# Fitting a nanobody to a greasy, acidic protein surface

How can a binder cover exposed hydrophobic side chains without stranding the charged groups beside them? That is the problem at this site on a polymerase beta nucleotidyltransferase domain-containing protein from Marinobacterium nitratireducens. Leucines and a tryptophan share a mostly helical surface with aspartates and glutamates, which are costly to remove from water unless they find a polar partner.

Target sequence: MSDQDRLLERIEQLAQKNDNITVLWLYGSRAKGTAQPESDYDLAVAFRRFPDDAWDRRLQPELLALEWADELGMPTSRLSVADINHIPLTLAHSIIRDGKVLLANDRLRLAREENRITSMWELDHEYHKRQFGDV

Starting nanobody (VHH) sequence: QVKLEESGGGLVQAGRSLRLSCAASEHTSSRNYAGWFRQAPGKERESVAVILVKSDVTSYADSVKGRFTISRDNAKKTLYLQMNSLKPEDTAVYYCAAIRIYPTITFSWGQGTQVTVSS

Structure prediction before any mutation:
């Protein structure tokens, strides 16, 4: 079992114990199979609950990443967590297209996020074409 | 209810250092994190440094890495921010916070202390 496989199992276990996590993705180089040993672990989460204040919501994934880096015994610079609901559309689209689902405690939520992001991306693409014409 | 009081702010020349302190009115063992945040005129409040209470693992904003250090003295119930090599862009009101994440993220904020860095 590779070091990556062992770390991903531990991450999945941490996510299973956290009732605020409904879906967990791996993305970036490790999902694409292009990672080096030193490469970051790029994770995305669909949270169940959000603070009302937008500023507080931006901290939620940061704090999760800090906690998990500590539990895993890794430098905080090597692990990132994205909130699938509060990231740029282009990143969200790449996660659902190229990422790997590590955990889906709520498969309906997974389907909703995939549909939402795909629909938004397609609508944004059509708007762009109307504003600037076809290539 | 934890009450937080910041101190140590002031006017300082660029390149100099300041140390901020944040005293808590009671133990913060029920909080998961503590941190320093800042808000410059016309900008949103941003995180500067966060520390995980159980293990003292830290995270820093890119703009302050290598210059600022967050630390705690549990016996004194005090959070510190050592700010070295200060720059004019560090000018802001600095806030400390104690943070609970369960059942939802909740902040206990201090009143803030002004740091002004002149060139």

All structures and binding outcomes here come from computation, and none has been measured. Numbering runs sequentially along each chain, not by an antibody scheme, and CDR1 to CDR3 are the binder's variable loops. Every swap is made in the binder, on the best design so far, called the parent sequence. Swaps are carried forward only if the new design scores above it.

## V to W at position 50, L to Y at position 52

In CDR2, V50 rests against the target's L66, and L52 against L66 and D70. What happens when both become aromatic?

The design scores below the parent sequence. The model finds no reliable pose, so the new contacts are unknown. Two large rings may crowd L66, though their effects cannot be separated here.

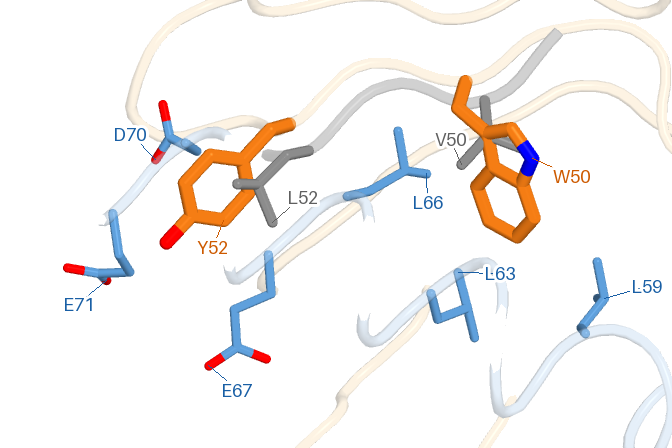
V to W at position 50 and L to Y at position 52 near target L66 and D70, with old side chains gray, new ones orange and target residues blue. Throughout, dashed lines are the polar contacts of just the one model drawn; the text follows the consensus of the predictions, so the two can differ.

## Y to D at position 33, Y to W at position 102

CDR1's Y33 lies against target L63 and L66 and hydrogen bonds to E67 and the L63 backbone. CDR3's Y102 has no lasting contact. How do an acid and a larger ring fare?

This pair scores below the parent, with its placement uncertain. Aspartate plausibly removes cover from the leucines and repels E67, but the tryptophan may also contribute.

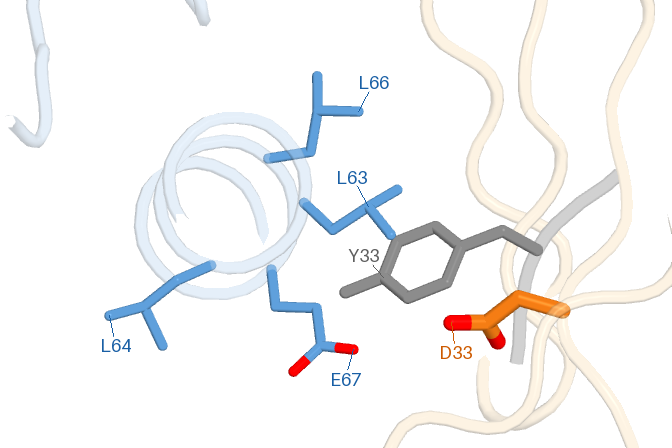
Y to D at position 33, beside target L63, L66 and E67.

## F to W at position 107

F107 in CDR3 touches the target's W55, D56 and L59. Does a larger ring suit this spot?

The swap scores below the parent and yields no dependable pose. The likely inference is that there is little room for extra bulk here.

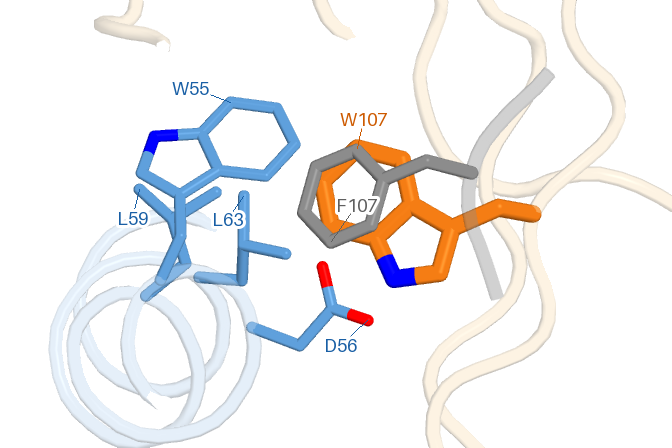
F to W at position 107, with target W55, D56 and L59.

## V to A at position 57

V57 in CDR2 leans on the target's D70. What does removing two methyl groups do?

The design scores above its parent and becomes the new parent sequence. A57 still touches D70, and binder S59 now reaches target L66. A smaller side chain may let this stretch settle closer, with less hydrocarbon against the acid.

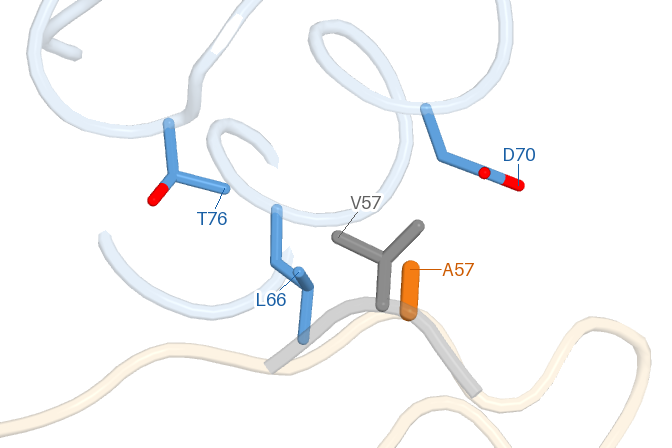
V to A at position 57, near target L66, D70 and T76.

## Y to L at position 33, K to R at position 54

Binder Y33 covers target L63 and L66 and makes two hydrogen bonds, while K54 in CDR2 forms a salt bridge with E71. What follows from trading the ring for leucine and lysine for arginine?

The result scores below the parent. R54 pairs with both D70 and E71, but L33 keeps only L66, while binder V50 and I101 gain contact with L63. Losing the ring may outweigh the added salt bridge, although neither swap is isolated.

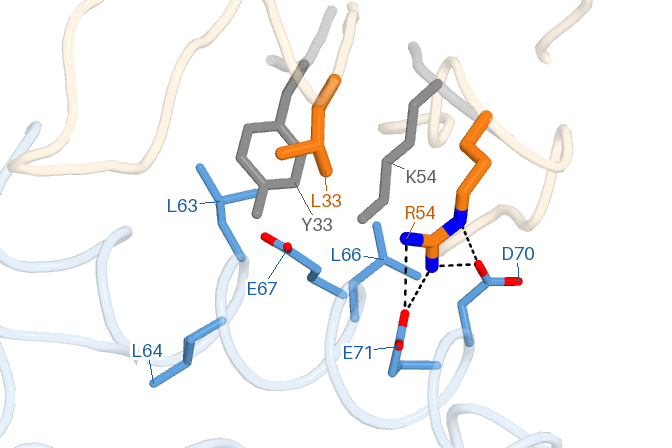
Y to L at position 33 and K to R at position 54, facing target L63, L66, D70 and E71.

## L to Y at position 52, I to N at position 99

Binder L52 meets target L66 and D70, and CDR3's I99 meets L63. How does the interface take a phenol and an amide?

The design scores far below the parent, and no trustworthy pose emerges. Tyrosine may crowd its site, and asparagine offers L63 a poor hydrophobic partner.

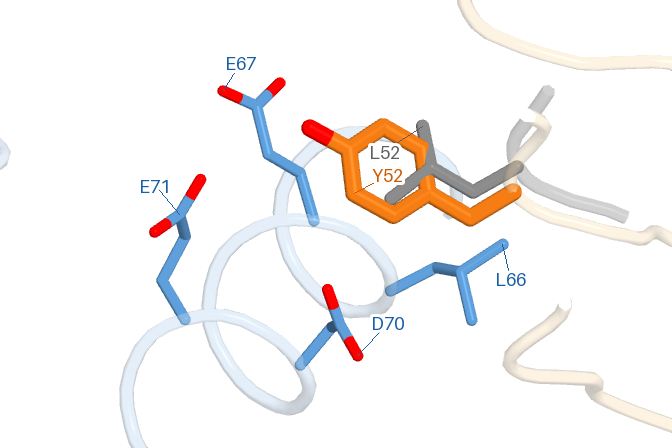
L to Y at position 52, near target L66 and D70.

## L to Y at position 52

What if binder L52, against target L66 and D70, is the only residue changed?

This too scores below the parent, again without a settled pose. Tyrosine is therefore unfavorable by itself, perhaps through its size. The larger drop in the preceding design suggests that N99 adds a cost of its own.

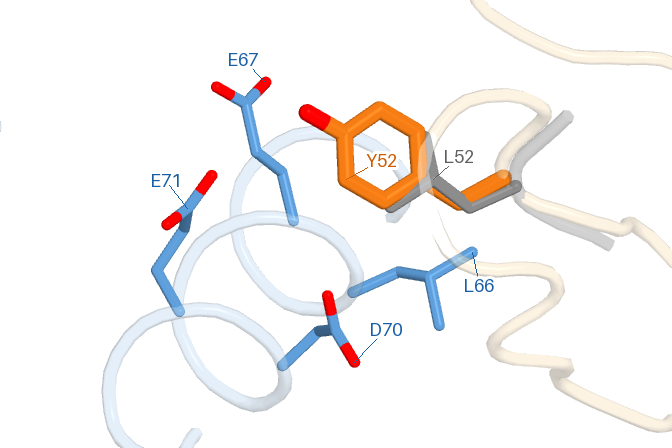
The lone L to Y swap at position 52, with target L66, E67, D70 and E71.

## S to T at position 55, P to T at position 103

CDR2's S55 hydrogen bonds to target D70, and the backbone of CDR3's P103 bonds to R49 in a target loop. What does threonine do at both?

The pair scores below the parent, leaving the binder's position unclear. Threonine keeps a hydroxyl at 55, but its methyl could disturb the geometry, and losing proline could loosen CDR3.

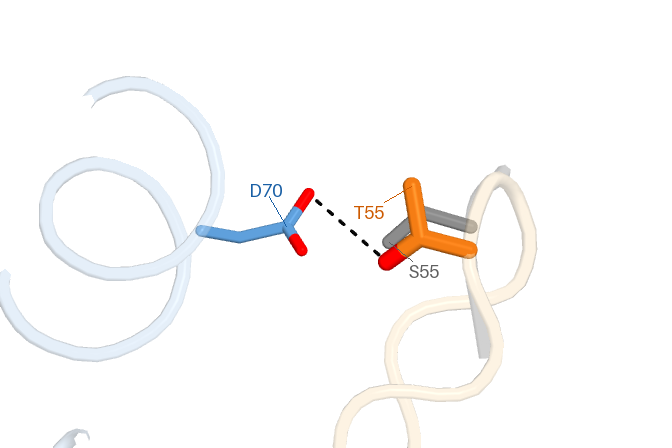
S to T at position 55, beside target D70.

## Y to V at position 33, F to W at position 107

Binder Y33 spans target L63, L66 and E67, while F107 now contacts D56 and L59. What comes of shrinking one and enlarging the other?

This design scores far below the parent and has no convincing pose. W107 was already unfavorable in the starting sequence, and valine probably adds to the loss by covering less of the leucines.

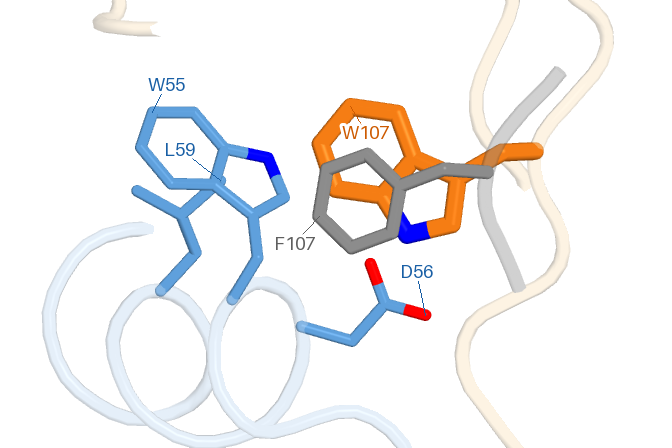
F to W at position 107, next to target W55, D56 and L59.

## I to Q at position 99, F to V at position 107

Binder I99 touches target L63, and F107 touches D56 and L59. How do glutamine and valine compare?

Together they score far below the parent, with no reliable arrangement of the chains. A second amide at 99 accompanies a large drop, hinting that L63 needs a nonpolar neighbor. Valine's share is unknown.

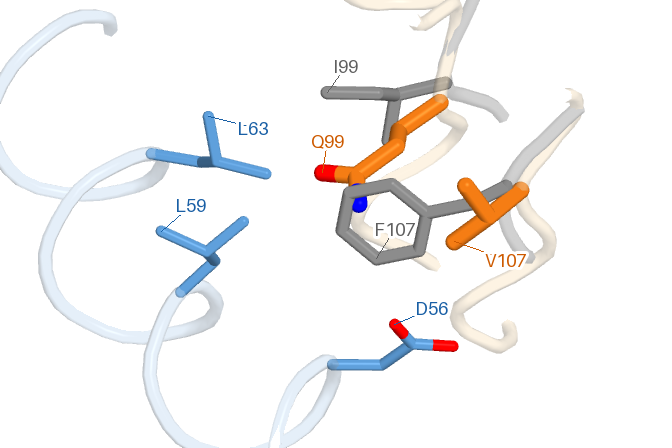
I to Q at position 99 and F to V at position 107, overlaid on the parent's pose with target D56, L59 and L63.

## A to M at position 34

A34 in CDR1 makes no persistent contact with the target. Does a longer side chain matter?

The design scores about level with the parent and is not kept. M34 also stays off the target, which probably explains why. Binder I105 gains contact with D56, and F107 with W55, to no clear benefit.

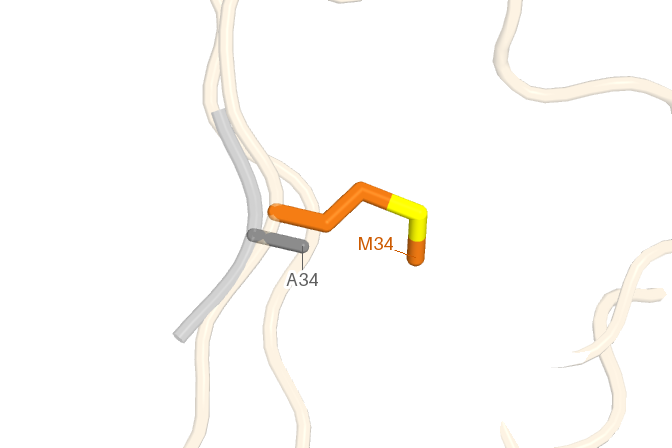
A to M at position 34, with no target residue near enough to draw.

## S to R at position 55, T to Y at position 104

Binder S55 bonds to target D70, while T104 in CDR3 has no regular partner. What happens with a positive charge at one and a ring at the other?

The combination scores far below the parent, and the model cannot place it reliably. Arginine complements D70 in charge but may be too long for serine's spot. The tyrosine could also be responsible.

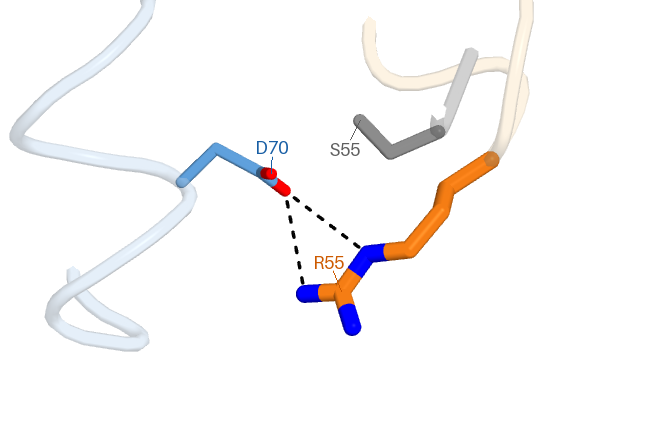
S to R at position 55, near target D70.

## L to S at position 52, A to L at position 57

Binder L52 contacts target L66 and D70, and A57 contacts D70. What if the leucine moves along CDR2?

The design scores below the parent. S52 hydrogen bonds to D70, and L57 reaches L66, A69, D70 and T76. However, binder Y33 loses both hydrogen bonds and its contact with L63. The new contacts seem to come at the price of a shifted fit nearby.

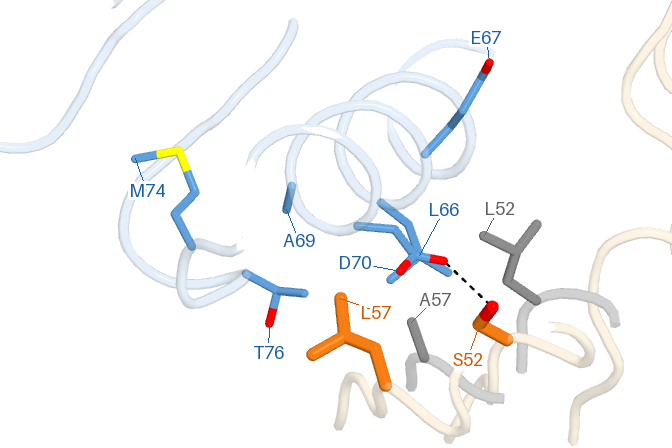
L to S at position 52 and A to L at position 57, with target L66, A69, D70 and T76.

## Y to F at position 33, I to F at position 99

Binder Y33 covers target L63 and L66 and donates or accepts two hydrogen bonds, and I99 also touches L63. What does phenylalanine do at both?

The score is roughly unchanged, so the parent stays. F33 retains both leucines, F99 retains L63, and binder N32 now bonds to E67. The hydroxyl at 33 appears dispensable, though opposing effects of the two swaps could cancel.

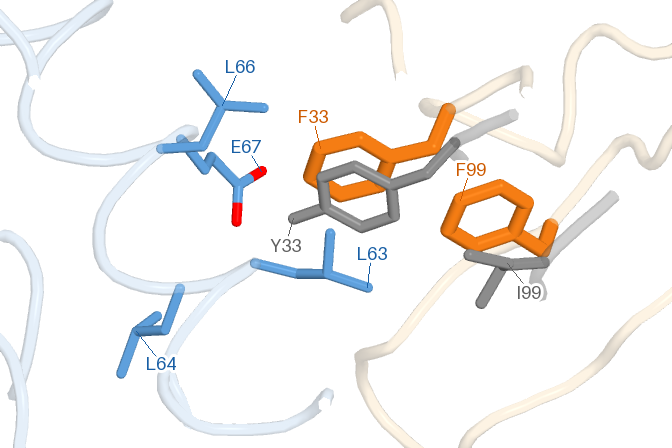
Y to F at position 33 and I to F at position 99, around target L63, L66 and E67.

## S to G at position 55

Binder S55 offers its hydroxyl to target D70. What happens with no side chain at all?

Glycine scores below the parent, and its pose is uncertain. This single swap suggests that the hydrogen bond matters, although added loop flexibility could also contribute.

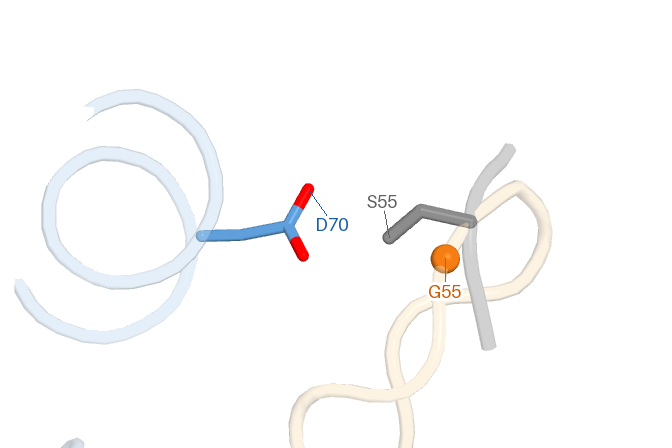
S to G at position 55, opposite target D70.

## Y to F at position 33, F to T at position 107

Binder Y33 engages target L63, L66 and E67, and F107 lies against D56 and L59. What results from removing a hydroxyl at one site and introducing one at the other?

The design scores far above its parent and becomes the new parent sequence. F33 keeps both leucines, and T107 hydrogen bonds to D56. Binder I105 gains D56 and L59, while framework S47 bonds to E62.

Threonine plausibly gives the acid a polar partner as isoleucine takes over L59. That would fit the poor showing of designs with the similarly sized but nonpolar V107. Still, neither swap is tested alone, so the gain belongs to the pair.

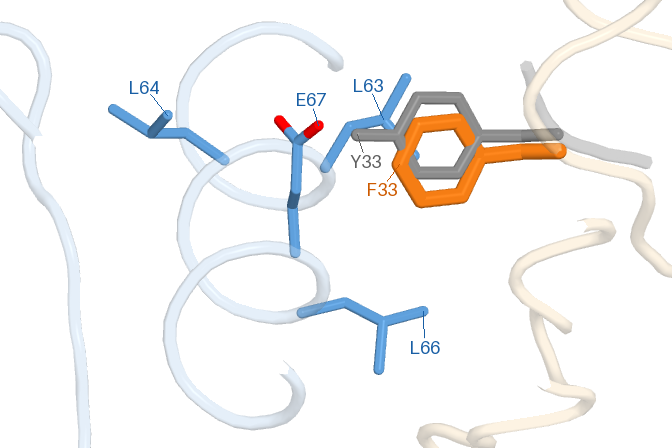
Y to F at position 33, facing target L63, L66 and E67.

## I to V at position 105

I105 in CDR3 contacts the target's P51, D56 and L59. Does one carbon fewer make a difference?

The design scores about even with the parent and is not carried forward. V105 touches D56, L59, Q60 and L63, binder T104 takes over P51, and L52 loses L66. The contacts appear to redistribute without net gain.

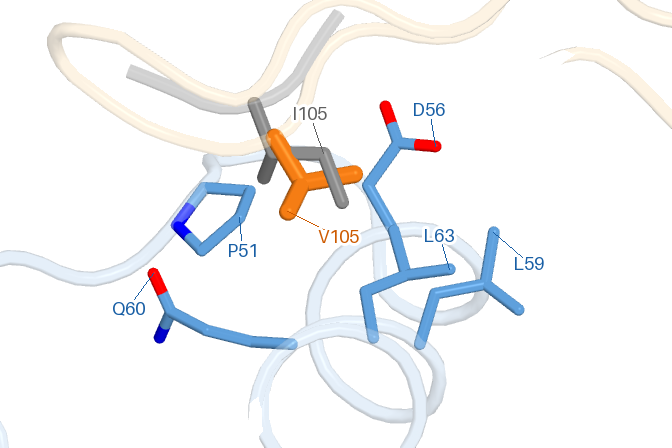
I to V at position 105, among target P51, D56, L59, Q60 and L63.

## The resulting design

The best design carries V to A at position 57, Y to F at position 33 and F to T at position 107. It scores far above the start, and its interface is predicted with confidence.

Final sequence: QVKLEESGGGLVQAGRSLRLSCAASEHTSSRNFAGWFRQAPGKERESVAVILVKSDATSYADSVKGRFTISRDNAKKTLYLQMNSLKPEDTAVYYCAAIRIYPTITTSWGQGTQVTVSS

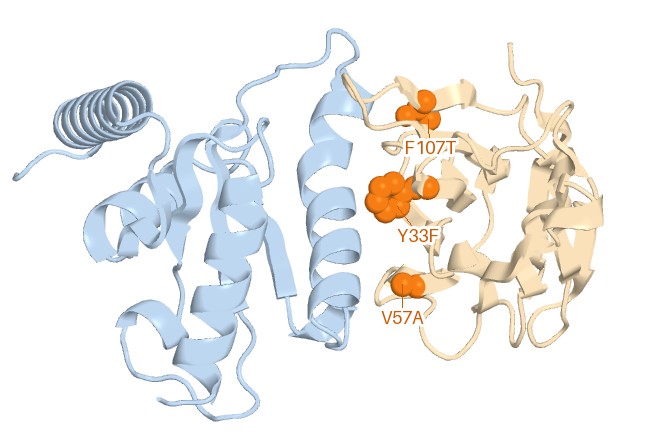
The whole complex, with the target pale blue, the binder pale orange and the changed side chains as orange spheres.

## What this target wants from a binder

The predictions favor nonpolar cover for the target's L63 and L66: an aromatic ring at binder position 33, a hydrophobic residue at 99, and the moderate bulk of V50 and L52. Isoleucine or valine at 105 covers L59. Framework F37, R45 and W109 meet target W55 in the model, though none is varied here.

Around this core, the predictions favor compact hydroxyl partners for the acids, with binder S55 at D70 and T107 at D56, and a small alanine at 57. Modelled salt bridges from binder K54 to E71 and E44 to R58 complete the edges.

They disfavor tyrosine at 52, tryptophan at 107 and glycine at 55. On weaker evidence from paired swaps, they also argue against amides at 99, nonaromatic residues at 33 and larger residues at 55. Extra contacts alone do not improve predicted binding: each side chain has to suit both the chemistry and the space it faces.